# Nanobody edits against a Rubinisphaera carboxypeptidase regulatory-like domain

The target is a carboxypeptidase regulatory-like domain-containing protein from Rubinisphaera. The site is a face of β-strands and adjoining loops, where apolar side chains lie among charged ones.

Target sequence: MLWNVRGLCAVMALLWAIPGCGGGDNGPQTYQVSGLVTYAGKPVSSGRIAFLPPADAGGPSYLFELNEGRYTGEVSAGQKRVEIYGTFETGEMESDDTGEKQIPVLETLPDKYNQSSELEVTISEGNNEDVNFELE

Starting nanobody: QVQLQESGGGLVQAGGSLRLSCAASGSTLGDNEYTWYRQAPGKQREWVATMFFPYRIIYASSVEGRFTLSRDNAKNTVYLQMNSLKPEDTAVYYCNLLEGPIFYWGQGTQVTVSS

Predicted structure:
Amino acid sequence: MLWNVRGLCAVMALLWAIPGCGGGDNGPQTYQVSGLVTYAGKPVSSGRIAFLPPADAGGPSYLFELNEGRYTGEVSAGQKRVEIYGTFETGEMESDDTGEKQIPVLETLPDKYNQSSELEVTISEGNNEDVNFELE
Amino acid sequence: QVQLQESGGGLVQAGGSLRLSCAASGSTLGDNEYTWYRQAPGKQREWVATMFFPYRIIYASSVEGRFTLSRDNAKNTVYLQMNSLKPEDTAVYYCNLLEGPIFYWGQGTQVTVSS
Repeated sequence: MLWNVRGLCAVMALLWAIPGCGGGDNGPQTYQVSGLVTYAGKPVSSGRIAFLPPADAGGPSYLFELNEGRYTGEVSAGQKRVEIYGTFETGEMESDDTGEKQIPVLETLPDKYNQSSELEVTISEGNNEDVNFELE
Repeated sequence: QVQLQESGGGLVQAGGSLRLSCAASGSTLGDNEYTWYRQAPGKQREWVATMFFPYRIIYASSVEGRFTLSRDNAKNTVYLQMNSLKPEDTAVYYCNLLEGPIFYWGQGTQVTVSS
């Protein structure tokens, strides 16, 4: 019988491929989380997403960069508060400092998605794919 | 253009303390967000702590309770006070600034914690 190495390689590749996995020294077990953040249908191209413990609960916080709205990282299981910081394109254009190019006008996300956020998510044990935030 | 200058790294014994500084120049303070990352040899870059505008601070679990992030707006400077240092804290520490839509990075400062 041939050994089925595909399953073992996939597991080991997942462990090796996870960037930034260094914050587990004293923390609980973490699980892969990934998704897309949009505002008014457009990706939040530059920003950060934070996963925080519930209000009045302790526990670790997690922070990931948004890359064209996409994020990936590891988060412990359970309910998390979510805060999202970044900018979005308004759809308007302006001249750059030199006057040679048109560049998009950017604005910051409203406070209701960060400082005053009520965003929540439950992180499951196992892979959490397509954990998306469609902001308006 | 915005420039970031880290300082305060060095060699320290386990249990010791260091204070890192990140001074921003070429910027007017506004909705600035300051983050410290670190990268040990052969490892991926690791998030350490972030100060969000106006004053919300969050820490990675590996450093919470030992590291303290603060800012001096008059100097455009963020400080990372690192106490109870461990050999596992050995890394190059990078300051990162988000100003508007742009991330700015410093060149890093080496922290080495001997056992």

All structures and binding outcomes here are computed predictions, not measurements. Numbering is sequential along each chain, not by an antibody scheme. Residues belong to the nanobody unless marked as the target's.

At the start, E33, T35, Y37, N96 and F103 surround target R48, while W47, T50, F52 and I58 cover target L63. Each mutant is made from, and compared with, the best design so far.

## P101G/F103D

With P101G/F103D, predicted binding improves, and both CDR3 edits are carried forward. G101 keeps the backbone hydrogen bond to target S46 but gives up proline's packing on target L106. D103 trades aromatic packing on target S46, G47 and R48 for a salt bridge to that arginine, despite lying near target E65. F52 now packs on target R48, while T35 and Y37 lose their hydrogen bonds to it. The charge pairing plausibly helps, but neither edit is tested alone.

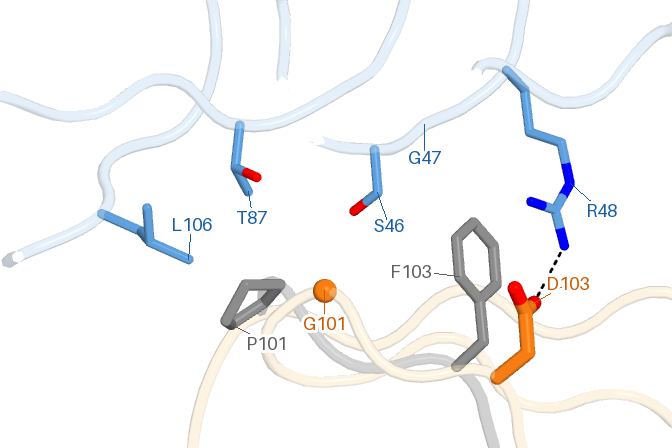
P101G/F103D near target S46, R48 and L106, with old side chains in gray, new ones in orange and target residues in blue. These views use one predicted model apiece and draw its polar contacts as dashes; the text goes by what most predictions agree on, which may be fewer bonds.

## F52N/R56L

The F52N/R56L mutant is predicted to bind far less readily. In CDR2, F52 packs on target R48, L63 and Y85, and R56 pairs with target E83. The mutant lacks both the ring and the charge and has no reliable placement, so either loss could be responsible.

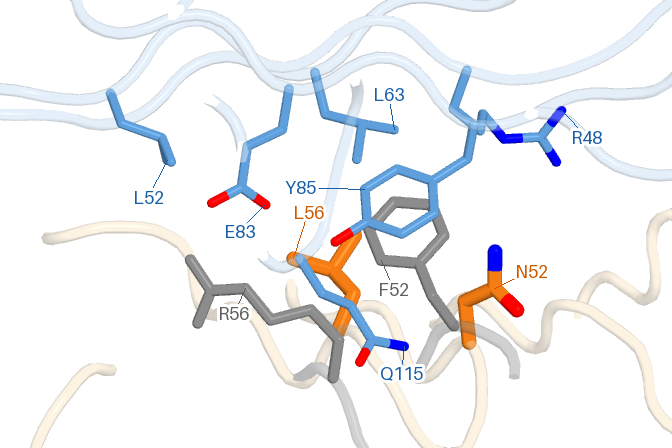
F52N/R56L overlaid on the earlier pose, near target L63, E83 and Y85.

## N96D

After N96D, predicted binding is reduced. This CDR3 edit turns a hydrogen bond to target R48 into a salt bridge, but also puts negative charge near target E65. With D103 already pairing with the arginine, another carboxylate may add more repulsion than attraction.

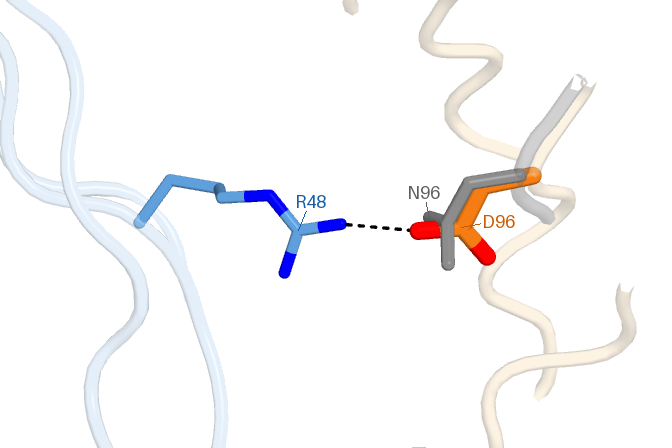
N96D beside target R48.

## L98Q

With L98Q, computed binding weakens sharply. L98, in CDR3, only grazes target S46, G47 and R48, yet the glutamine mutant finds no dependable pose. A polar amide may be a poor cover for this stretch of strand.

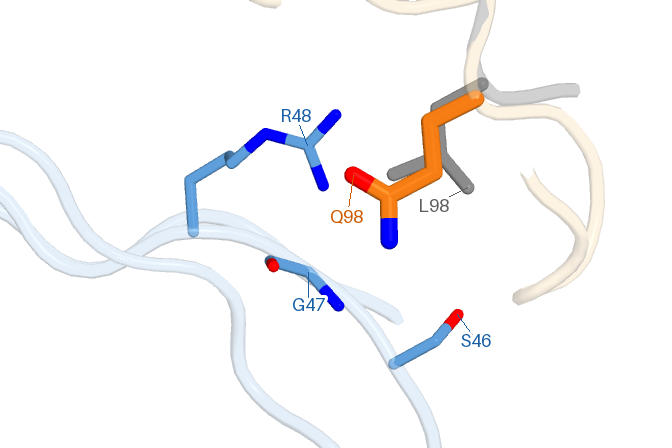
L98Q overlaid on the earlier pose, beside target S46, G47 and R48.

## Y59I

The Y59I mutant is expected to associate much less readily. Y59, in CDR2, has only marginal contact with target S61, and the mutant cannot be placed with confidence. The contacts do not explain so large an effect.

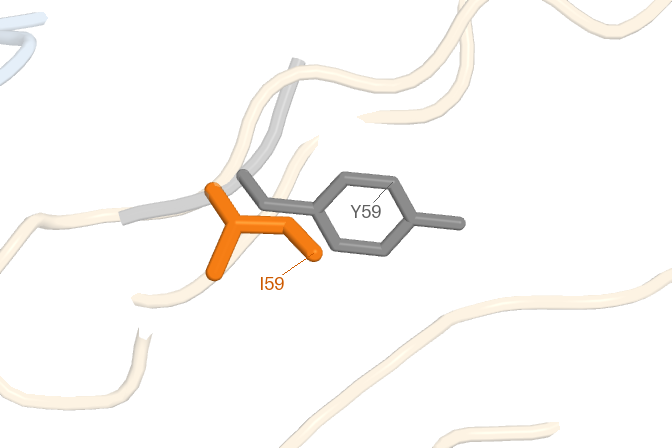
Y59I, with no target residue close enough to be drawn.

## I58L/L98F

Predicted binding is improved after I58L/L98F, and both edits join the best design so far. L58, in CDR2, packs on target L52 as isoleucine did. F98 turns a glancing contact into packing on target S46 and G47, where glycine's lack of a side chain may let a flat ring lie close. R45 also gains a salt bridge to target E65, and P54 packs on target Q115. The gain belongs to the pair.

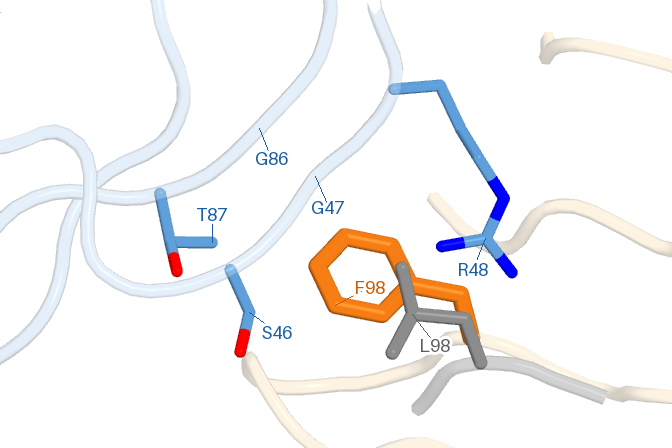
L98F near target S46, G47, G86 and T87.

## Y55D

With Y55D, predicted binding holds about steady, and the edit is not kept. Y55, in CDR2, merely brushes target Q115, and aspartate makes no lasting contact. The position appears to contribute little.

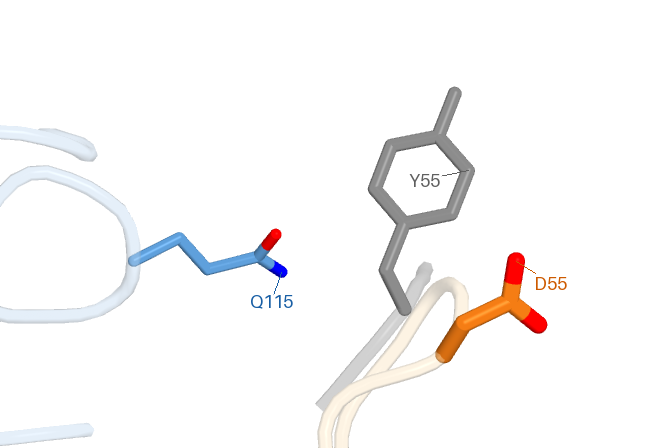
Y55D beside target Q115.

## R56L

The R56L mutant is modelled to bind far less readily. Arginine forms a salt bridge with target E83, although target R81 is close, whereas leucine hardly reaches target E83 and Y85. The pose shifts: Y55 meets target Q115 and L58 meets target S61, but F53 loses its backbone hydrogen bond to target Q115 and P54 its packing there. The salt bridge probably anchors CDR2, and this edit alone could account for the F52N/R56L result.

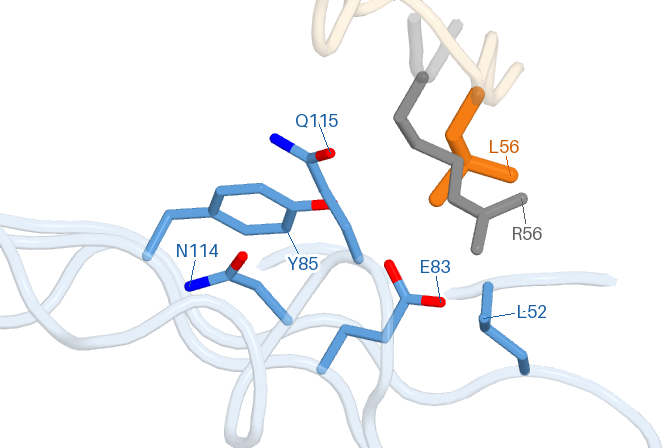
R56L near target L52, E83, Y85 and Q115.

## F52V/F98Q

After F52V/F98Q, predicted binding is greatly reduced, and no convincing pose emerges. The edits remove the rings covering target R48, L63 and Y85 (F52) and target S46 and G47 (F98). Glutamine at 98 was already unfavorable, so the cost of valine remains unknown.

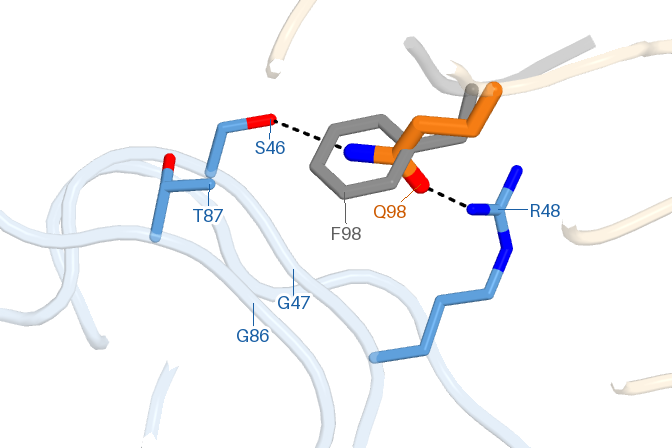
F98Q near target S46, G47, G86 and T87.

## F98S/D103L

With F98S/D103L, computed binding falls steeply. Serine keeps no stable contact where F98 packed on target S46 and G47. Leucine cannot replace the D103 salt bridge and only skims target R48 and E65. The pose moves, plausibly because CDR3 loses packing and charge pairing together.

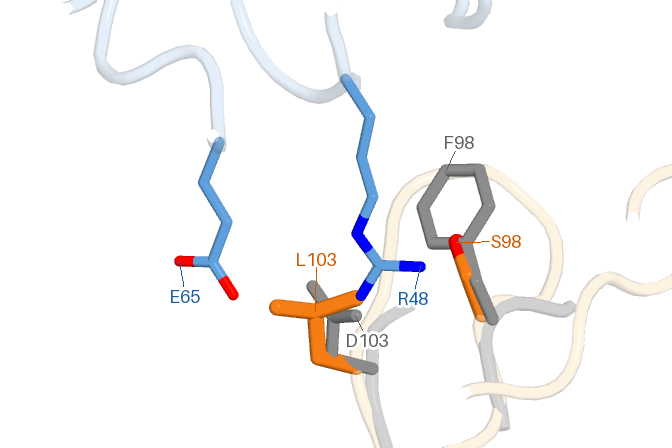
F98S/D103L near target R48 and E65, with the old binder overlaid on the new pose.

## P54T

The P54T mutant is predicted to bind about as readily and is set aside. Threonine, like proline, packs on target Q115 from CDR2. R56 gains packing on target E83, while F52 loses target R48 and F53 its hydrogen bond to target Q115. These changes may offset each other.

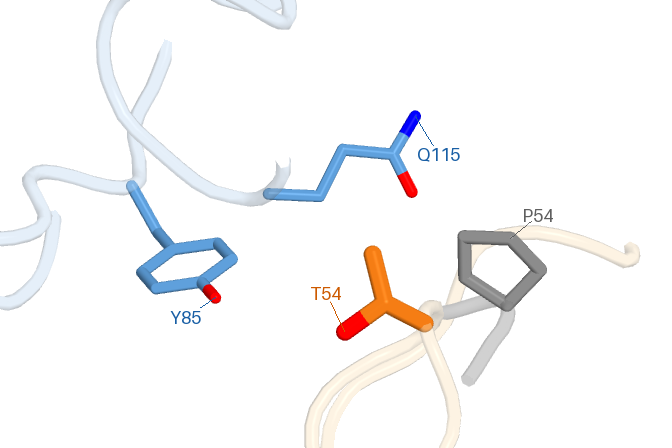
P54T near target Y85 and Q115.

## T50L/Y59L

Predicted binding is much reduced after T50L/Y59L. Both CDR2 positions keep their contacts: L50 packs on target L63, and L59 remains at the margin of target S61. However, F52 comes away from target R48 and L63, and F53 loses its bond to target Q115. The larger L50 may crowd F52, though replacing Y59 was also costly on its own.

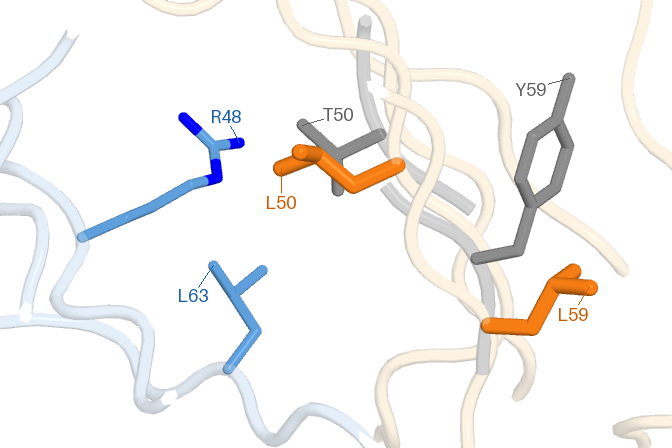
T50L/Y59L near target R48 and L63.

## L58M/F98H

With L58M/F98H, modelled binding weakens greatly. In a shifted pose, M58 leaves target L52 for target A50, L63, E83 and Y85. The more polar H98 gives up packing on target S46 and G47 and only grazes target R48 and E65, while F53 and P54 lose target Q115. Methionine's wider contacts apparently do not compensate, although the edits cannot be separated.

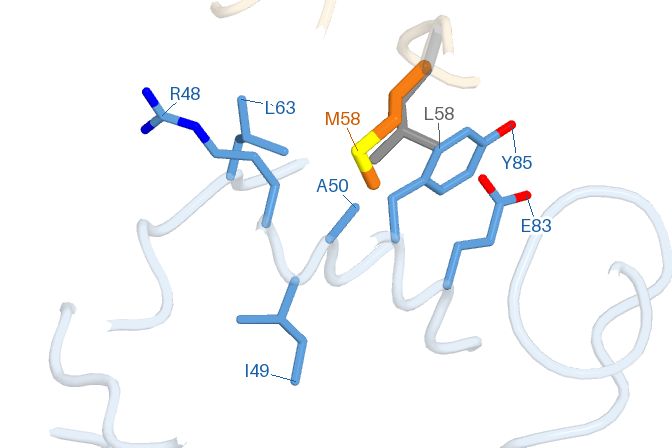
L58M near target A50, L63, E83 and Y85, with the old binder overlaid on the new pose.

## R56G/G101Y

The R56G/G101Y mutant is expected to associate far less readily and has no trustworthy pose. Glycine removes the charge that pairs with target E83, while tyrosine adds bulk where G101's backbone bonds to target S46. Given R56L, losing the arginine may be explanation enough.

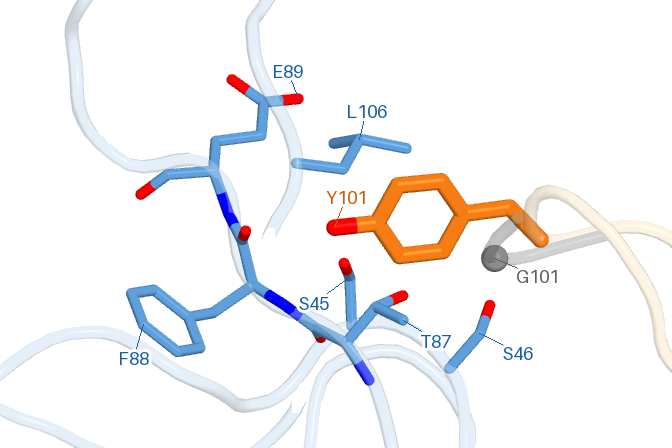
G101Y near target S46, T87 and L106.

## L58D/F98Y

After L58D/F98Y, predicted binding drops markedly, with no settled placement. Aspartate brings charge to the apolar contact with target L52, and tyrosine adds a hydroxyl to the ring over target S46 and G47. Burying a carboxylate seems the likelier penalty, but neither edit is isolated.

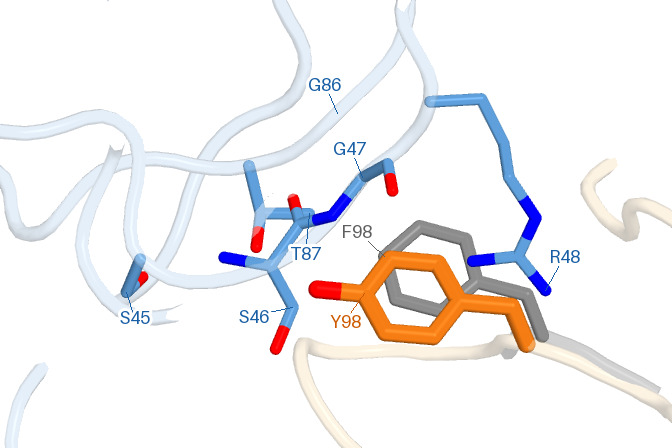
F98Y overlaid on the earlier pose, near target S46, G47, G86 and T87.

## E33D

With E33D, predicted binding improves greatly, and the edit is kept. E33, in CDR1, formed a salt bridge with target R48 at the start but by now only brushes target R48 and Y85. The shorter aspartate makes no persistent contact, the pose shifts, and P54 stops packing on target Q115. These changes do not explain the gain, though a shorter side chain may let neighbors seat better.

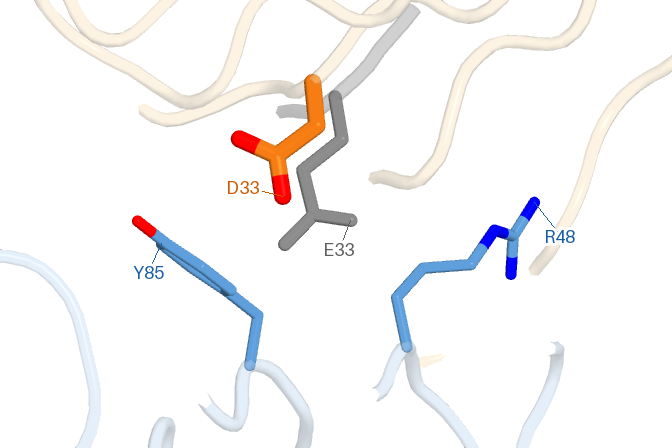
E33D near target R48 and Y85.

## The final design

The best design overall carries E33D/I58L/L98F/P101G/F103D. It is predicted to bind far better than the start, with a confidently modelled interface.

Final nanobody: QVQLQESGGGLVQAGGSLRLSCAASGSTLGDNDYTWYRQAPGKQREWVATMFFPYRILYASSVEGRFTLSRDNAKNTVYLQMNSLKPEDTAVYYCNLFEGGIDYWGQGTQVTVSS

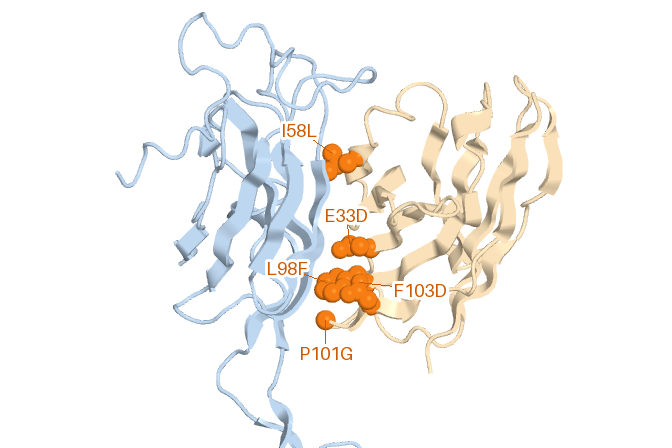
The final complex, with the target in pale blue, the binder in pale orange and side chains that differ from the start as orange spheres.

## What the target wants

The predictions favor a polar network around target R48 and E65. D103 pairs with the arginine and neutral N96 hydrogen-bonds to it, framework R45 pairs with the glutamate, and Y37 bonds to both. Across the site, a positive R56 meets target E83.

Apolar side chains supply the packing: W47 on target S61, Y62 and L63; F52 on target R48, L63 and Y85; L58 on target L52; and F98 on target S46, G47, G86 and T87. The backbones of G101 and F53 bond to target S46 and Q115, respectively. Position 33 does better with aspartate than glutamate, while 54 and 55 tolerate the substitutions tried.

The predictions argue against removing R56, adding negative charge at 96, or replacing Y59 despite its slight contact. Every mutant with a more polar side chain at 98 also fares far worse, although only glutamine is tested alone.